Mutational series of a nanobody against ubiquitin-related modifier 1 homolog

The target was ubiquitin-related modifier 1 homolog, a small protein of the ubiquitin-like family. The site combined an exposed strand, a helical face and the adjoining loops, and presented a mixture of aromatic, polar and charged side chains.

Target sequence: MSIENSEISVTIEFGGGAELLFNKKKRHEVNLPGVNEWTIQKLLFWITDNLLKERQELFIQGDTVRPGILVLINDIDWELLGESDYKIKSGDTILFISTLHGG

Starting sequence of the binder, a 125-residue nanobody: QVQLVESGGGLVQPGGSLRLSCAASGFDFDTWGMNWVRQPPGKGLEWVSDIDAYGSKTTYADSVEGRFTIIRDNDKKMVYLQMTSLKTEDTAVYYCARGLYFHREKPSVEGLDYEGQGTQVTVSS

Predicted complex (target, then binder):
């Protein structure tokens, strides 16, 4: 896969009520420009710029997810894979699960 | 290959109206937020407006709020900019762009991916 012509395919999934922030859409299949080195942190910024224009504080805190959001990369807790620094590979599935959103 | 083709520009008098169009192809249009930016004569790019991927949320630069409306049609893969109450300072080449954003700052041209030749809007009496 050449850097100049490559795209990376990423599946972004939301669950546990997090999908309510994303027009109730649980699954987004996204093709990102492969010339950018995509980490989870860059993906979080992409999500907020393209999918979540309001109420961003219910999803993101600082440069990472809000406490109470679990992040699974291919069904593995991101804490085992480097969290925000994980380098996304084409074909990855990133699942964001809200465990509780109290008023 | 990503393509963004702007059209609908022209010469209008102050106070007039114009609707710009942007035809998108070569990418998954309905997963991307879309933006309008403009370049006034002899100046750098200015961000004008954006709309999220769902078409549900829009934002505008202070200088155009209340006068411009960004609209998208995901079925047709089109973005529009409805401009009213045009002023001479709105004279610029207008570009549409998708949001390739790496910072949490307010929308700016630095995080935008634009490809087209733009469309010229000239507001003069």
């Amino acid at each position: 896969m050449s850097i100049e012509n490559s795209e990376i395919s990423v599946t972004i999934e939301f669950g546990g009520g997090a999908e309510l922030l994303f027009n109730k859409k649980k699954r987004h299949e996204v093709n990102l420009p492969g010339v950018n080195e995509w980490t989870i942190q860059k993906l979080l910024f992409w999500i907020t710029d393209n999918l979540l224009k309001e109420r961003q504080e219910l999803f993101i805190q600082g440069d990472t997810v809000r406490p109470g959001i679990l992040v699974l990369i291919n069904d593995i807790d991101w804490e085992l894979l480097g969290e925000s620094d994980y380098k996304i590979k084409s074909g990855d599935t990133i699942l964001f699960i809200s465990t509780l959103h109290g008023g | 290959q990503v393509q963004l083709v702007e059209s609908g520009g022209g010469l209008v008098q102050p106070g007039g109206s114009l609707r710009l169009s942007c035809a998108a192809s070569g990418f998954d249009f309905d997963t991307w937020g879309m933006n309008w930016v403009r370049q006034p004569p002899g100046k750098g790019l200015e961000w004008v407006s954006d709309i999220d991927a769902y078409g549900s949320k829009t934002t505008y630069a202070d200088s155009v709020e209340g006068r411009f409306t960004i609209i998208r049609d995901n079925d047709k893969k089109m973005v529009y900019l409805q401009m009213t109450s045009l002023k001479t300072e709105d004279t610029a080449v207008y570009y549409c762009a998708r949001g390739l954003y790496f910072h949490r700052e307010k929308p700016s041209v630095e995080g935008l991916d634009y490809e087209g030749q733009g469309t010229q809007v000239t507001v003069s009496s």

All structures and binding outcomes were computed from models of the complex, not measured. Residues were numbered sequentially along each chain, not by an antibody scheme. Each trial was made from, and compared with, the best design up to that point, called the working design.

Trial 1 introduced G33A at a binder glycine whose backbone hydrogen-bonded to target Asn50. With this mutation installed, the nanobody was predicted to be a far inferior binder, and Gly33 was retained. The variant could not be placed reliably on the target, suggesting that even a methyl group disturbed the close approach of the backbone.

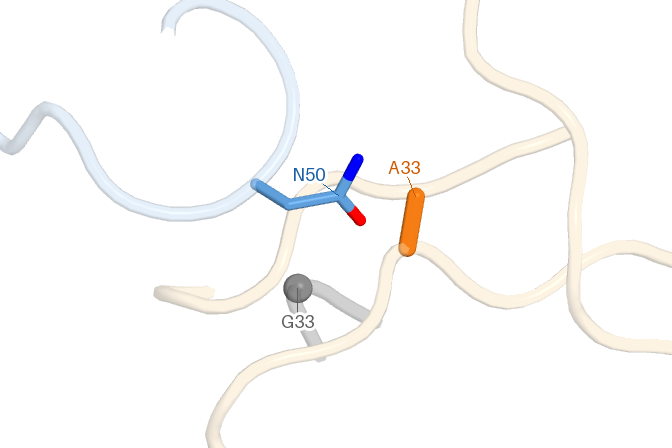
G33A beside target Asn50, with the old side chain gray, the new one orange and target residues blue, as in all close-ups. These views use one predicted model apiece and draw its polar contacts as dashes; the text counts only contacts that most of the models share.

Trial 2 tested K57Y, replacing a lysine that lay against target Lys53 and Glu54. For predicted binding, the mutation was beneficial, and it was carried forward. Tyrosine contacted the same residues, probably offering them a broader surface while removing a positive charge near target Lys53.

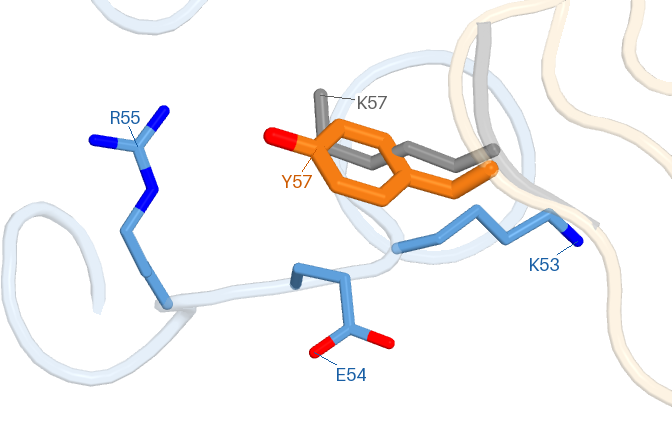
K57Y with target Lys53, Glu54 and Arg55.

Trial 3 combined D28T/S56N. Binder Asp28 had hydrogen-bonded to the backbone of target Asn31, whereas Ser56 had no persistent partner. The variant's modelled grip was tighter than before, and both mutations were kept. Thr28 bonded to the backbone of target Glu29 in the strand, and Asn56 to target Asn23 in a loop. Binder Asp30 and Arg98 also gained salt bridges to target Lys25 and Glu7, respectively, and binder Thr31 met target Val30. The added polar contacts may have helped, but neither mutation could be credited alone.

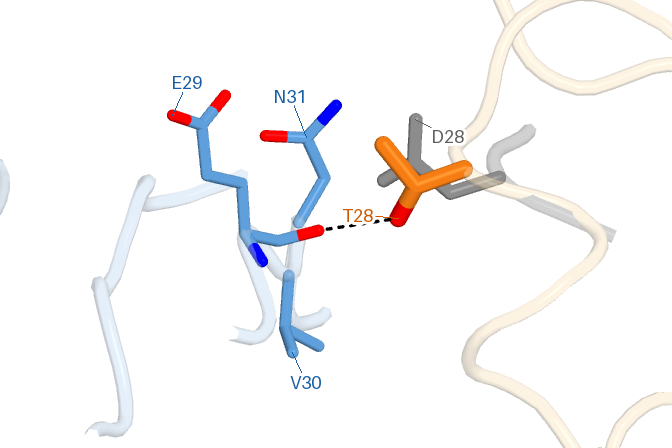
D28T with target Glu29, Val30 and Asn31.

Trial 4 made F102N in the binder's third complementarity-determining loop, where phenylalanine had rested on target Asn36, Trp38 and Lys42. Its computed effect was to leave binding about as it was, and it was not adopted. Asn102 contacted target Phe45 and made a backbone hydrogen bond to target Asp49, which binder Tyr101 no longer touched. The gains and losses may have offset one another.

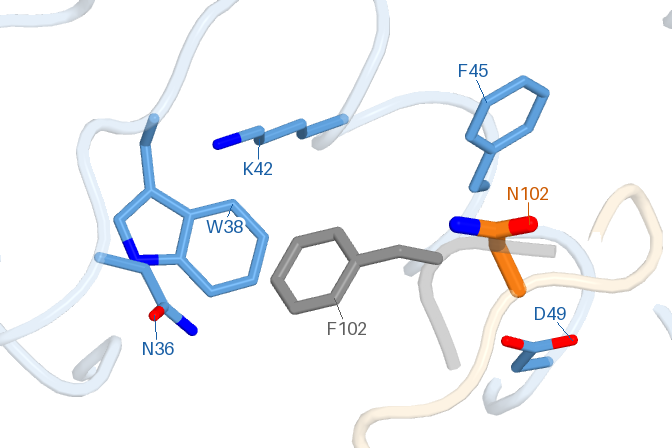
F102N with target Asn36, Trp38, Lys42, Phe45 and Asp49.

Trial 5 paired T28D/T31L. Binder Thr28 had bonded to the backbone of target Glu29, and Thr31 had lain against target His28 and Val30. In the working design, the pair appeared unfavorable to predicted binding and was set aside. Asp28 bonded to target Asn31, while Leu31 kept only the Val30 contact. Binder His103 reached target Phe45, but the binder's Asp30 and Arg98 salt bridges and Asn56 hydrogen bond disappeared. These losses might explain the decline, which could not be assigned to either mutation.

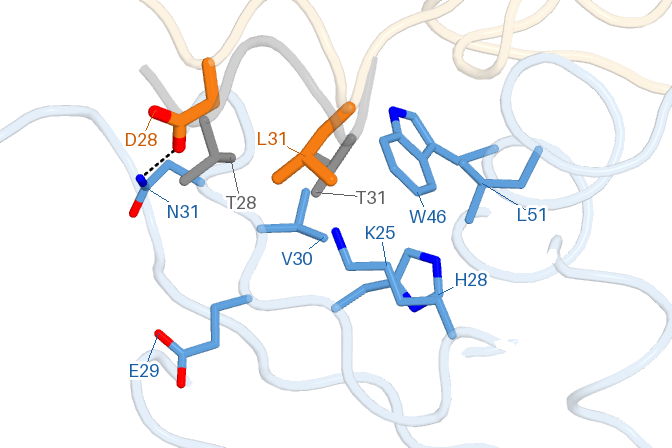
T28D/T31L with nearby target residues, including His28, Glu29, Val30 and Asn31.

Trial 6 placed G26N at a glycine that only grazed target Glu7. Relative to the working design, predicted binding persisted essentially unchanged, and glycine stayed. Asn26 found no lasting partner, and the salt bridge from binder Arg98 to target Glu7 was lost, implying that this edge of the interface contributed little.

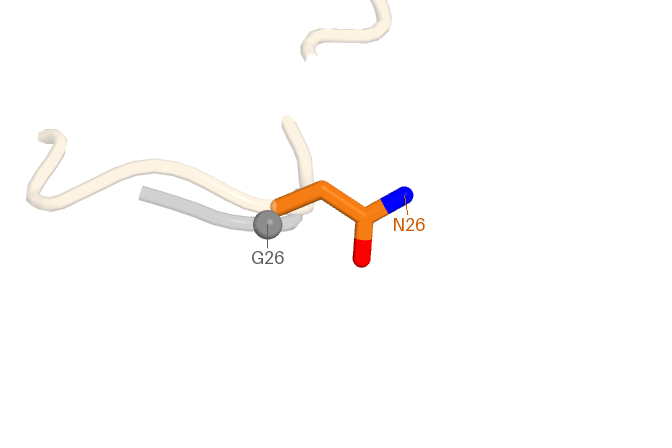
G26N, with no target residue near enough to be drawn.

Trial 7 introduced Y54E. The tyrosine had nestled against target Phe22, Asn23 and Leu51, hydrogen-bonding to target His28 and the Phe22 backbone. With glutamate installed, the nanobody was predicted to be a much poorer binder, and the mutation was rejected. No dependable binding arrangement emerged, plausibly because a short, charged side chain could not replace a ring on this partly hydrophobic patch.

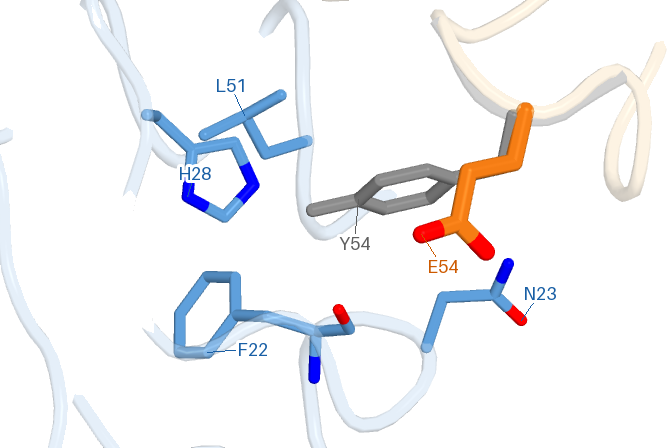
Y54E laid onto the earlier design's pose, with target Phe22, Asn23, His28 and Leu51.

Trial 8 tested L100G, removing a side chain that contacted target Pro33 and Trp38. The mutation was beneficial for computed binding and entered the working design. The Gly100 backbone hydrogen-bonded to target Asp49 and Asn50, while binder Gly99 lost its bond to Asn50. Binder Tyr101 left target Asp49 for Trp38 and Trp46, binder Phe102 released Trp38, and binder His103 met target Phe45. Glycine's small size and flexibility probably let the loop settle against the helix, outweighing the lost leucine contacts.

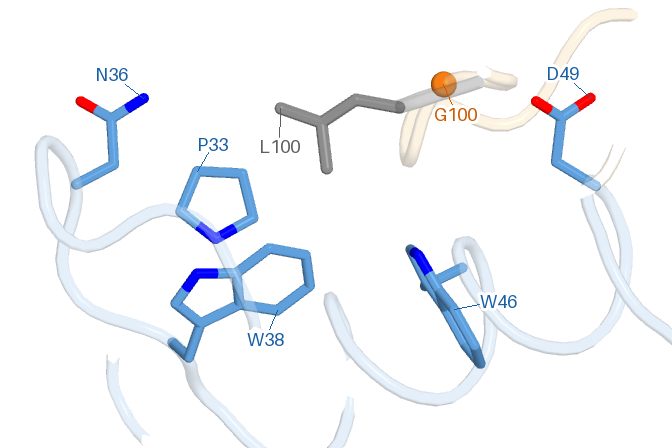
L100G with target Pro33, Asn36, Trp38, Trp46 and Asp49.

Trial 9 made H103M where histidine leaned on target Phe45. The variant's predicted grip was neither appreciably tighter nor looser, and histidine was retained. Methionine touched the same ring, suggesting that either side chain could supply this contact.

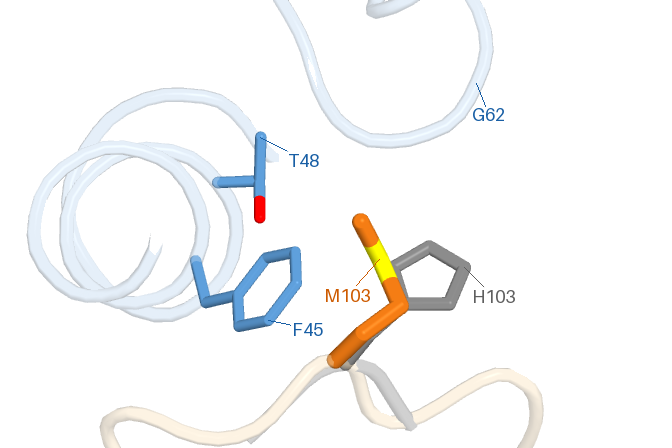
H103M with target Phe45, Thr48 and Gly62.

Trial 10 examined Y54T, at a tyrosine that by then contacted target Phe22, Asn23, His28 and Leu51 and hydrogen-bonded to His28. The modelled effect was to weaken binding greatly, and the mutation was discarded. The variant had no trustworthy placement on the target. Threonine, although uncharged and bearing a hydroxyl, was presumably too short to span the patch.

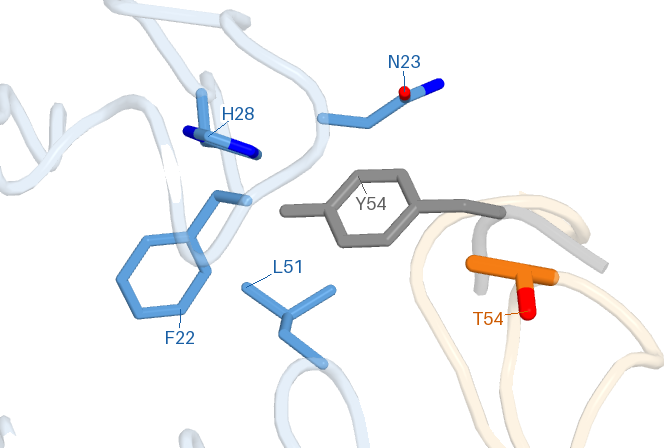
Y54T with target Phe22, Asn23, His28 and Leu51.

Trial 11 tested Y54F, deleting only the hydroxyl of the tyrosine bonded to target His28. The change seemed unfavorable to predicted binding and was not kept. Phenylalanine preserved the contacts with target Phe22, Asn23, His28 and Leu51 but lacked the hydrogen bond. The penalty was smaller than with glutamate or threonine, suggesting that the ring anchored the binder and the hydroxyl added to its hold.

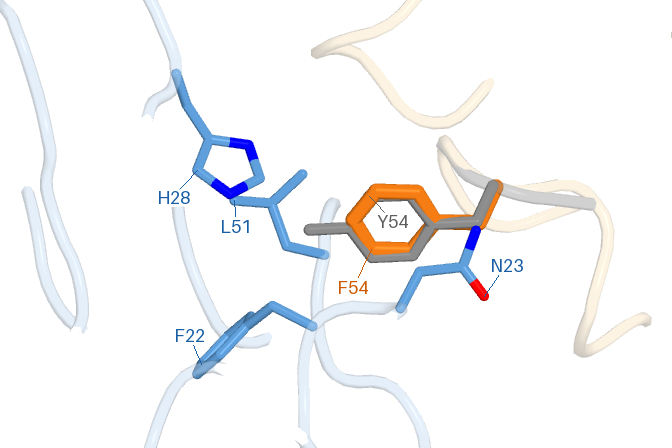
Y54F with target Phe22, Asn23, His28 and Leu51.

Trial 12 introduced A53R at an alanine joined to target Asn50 by a hydrogen bond between their backbones. Relative to the working design, computed binding deteriorated sharply, so alanine remained. No credible complex was obtained, perhaps because arginine could not fit where the main chains ran so close together.

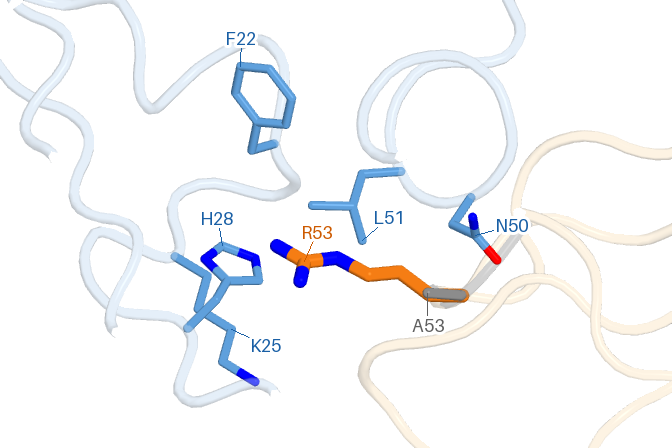
A53R laid onto the earlier design's pose, with target Phe22, Lys25, His28, Asn50 and Leu51.

Trial 13 combined W32N/H103Y. Binder Trp32 had covered target Pro33 and Trp46, and His103 had touched target Phe45. With both mutations installed, the nanobody was predicted to be an inferior binder, and neither was kept. Asn32 hydrogen-bonded to target Asn50, and Tyr103 stayed on Phe45. Binder Phe27 and Thr28 gained contacts along the target strand, but binder Thr31 left target Val30, and binder Arg104 lost its salt bridge to target Asp49. Loss of the tryptophan's nonpolar surface was a plausible cause, although the mutations were not tested separately.

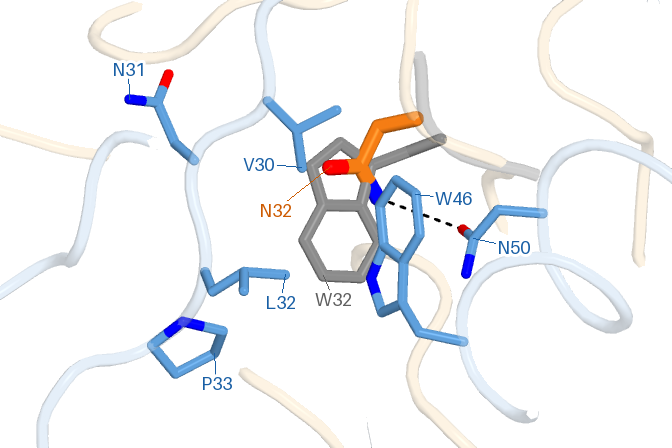
W32N with nearby target residues, including Pro33, Trp46 and Asn50.

Trial 14 made G33R at the glycine whose backbone bonded to target Asn50. For predicted binding, this was very harmful, and glycine was retained. Arg33 preserved that bond, lay against Asn50 and bonded to the backbone of target Asp49, to which binder Phe102 also gained a hydrogen bond. However, binder Gly100 lost its bonds to the helix, and binder Asp50 lost its salt bridge to target Lys53. Together with G33A, this suggested that a side chain here disrupted the surrounding fit, even when it made contacts of its own.

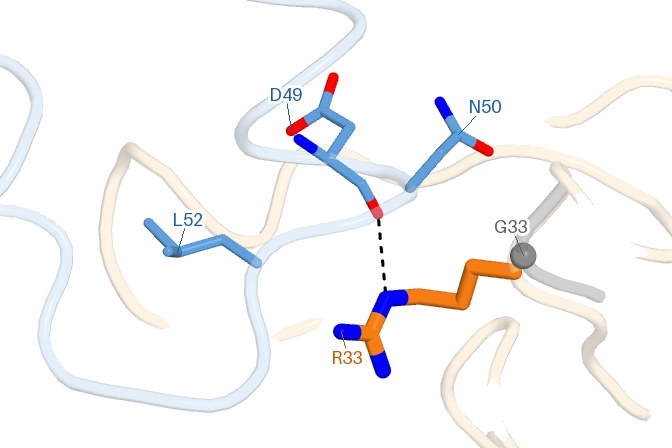
G33R with target Asp49, Asn50 and Leu52.

Trial 15 tested Y54L at the tyrosine seated among target Phe22, Asn23, His28 and Leu51. The variant's computed grip was far looser than before, and tyrosine stayed. No well-defined binding mode was found. Hydrophobicity alone was apparently insufficient, since only aromatic residues had supported the interface at this position.

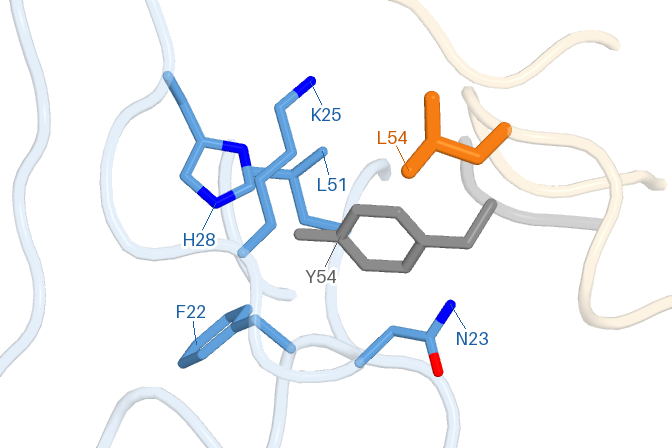
Y54L with target Phe22, Asn23, Lys25, His28 and Leu51.

Trial 16 introduced D52I, replacing an aspartate that rested against target Lys53. Its predicted effect was to strengthen binding, and it was carried forward. Isoleucine kept that contact and also reached target Asn50 and Leu51. The aspartate had formed no salt bridge with the lysine, so a branched nonpolar residue probably filled the space better and avoided the cost of partly burying a charge.

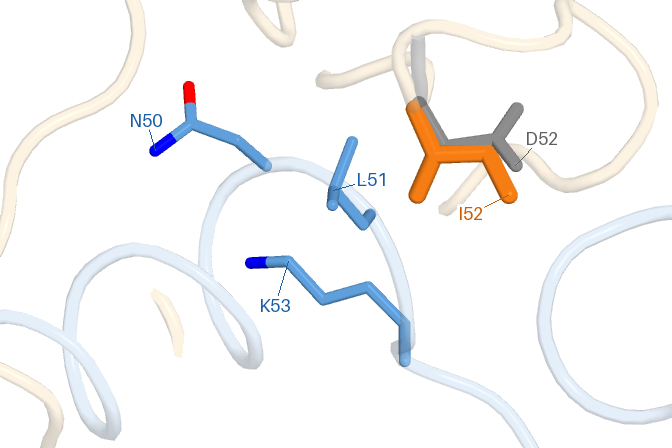
D52I with target Asn50, Leu51 and Lys53.

Trial 17 placed G100P at the glycine whose backbone bonded to target Asp49 and Asn50. In the working design, proline appeared unfavorable to modelled binding and was not adopted. It kept the Asn50 bond but merely touched Asp49, consistent with its lack of a backbone amide hydrogen. Binder Asp30, Trp32 and His103 gained contacts with target Lys25, Leu32 and Asp49, respectively, while binder Ile52, Asn56 and Tyr101 lost theirs with target Leu51, Asn23 and Trp46. The rigid ring may therefore have shifted the wider interface.

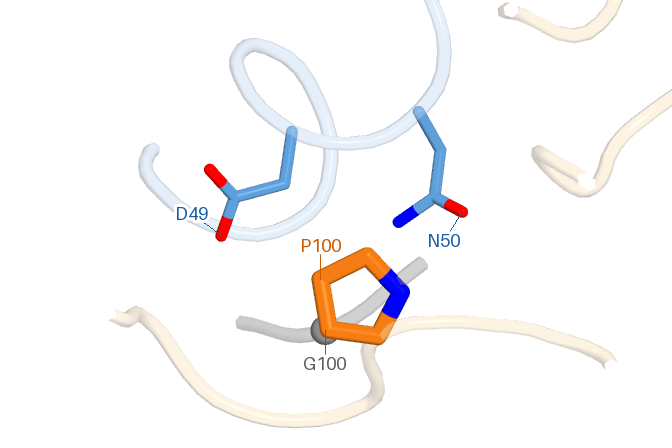
G100P with target Asp49 and Asn50.

The best design overall came from trial 16 and carried D28T/D52I/S56N/K57Y/L100G. It was predicted to bind far better than the starting nanobody, and its interface was modelled with confidence.

Final sequence: QVQLVESGGGLVQPGGSLRLSCAASGFTFDTWGMNWVRQPPGKGLEWVSDIIAYGNYTTYADSVEGRFTIIRDNDKKMVYLQMTSLKTEDTAVYYCARGGYFHREKPSVEGLDYEGQGTQVTVSS

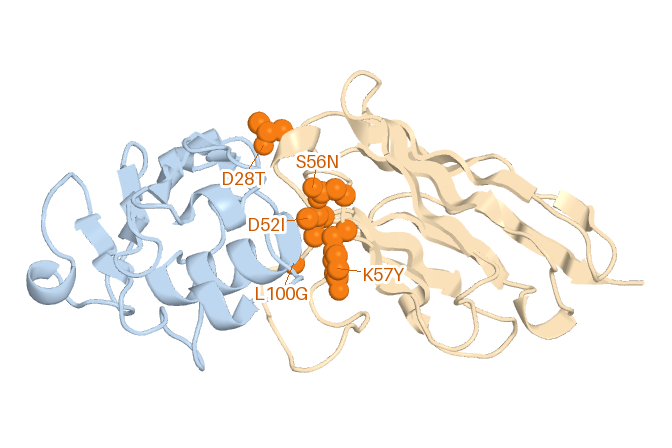
The whole final complex, with the target pale blue, the binder pale orange and side chains that differ from the start as orange spheres.

Taken together, the predictions favored a binder that brought its backbone close to target Asp49 and Asn50, using glycine at positions 33 and 100 and alanine at 53. They favored tyrosine at binder position 54, with its ring against target Phe22 and Leu51 and its hydroxyl available to His28. Around target Lys53, the preferred binder residues were nonpolar Ile52 and aromatic Tyr57, alongside the salt-bridging Asp50. Binder Trp32 and Tyr101 supplied aromatic cover for target Pro33, Trp38 and Trp46, and binder Arg104 paired with target Asp49. The small polar binder residues Thr28 and Asn56 were favored as a pair, whereas positions 26, 102 and 103 tolerated the single mutations tried. The predictions argued most strongly against adding a side chain at binder position 33, placing a bulky one at 53 or removing the aromatic ring at 54, and they also disfavored leucine or proline at 100.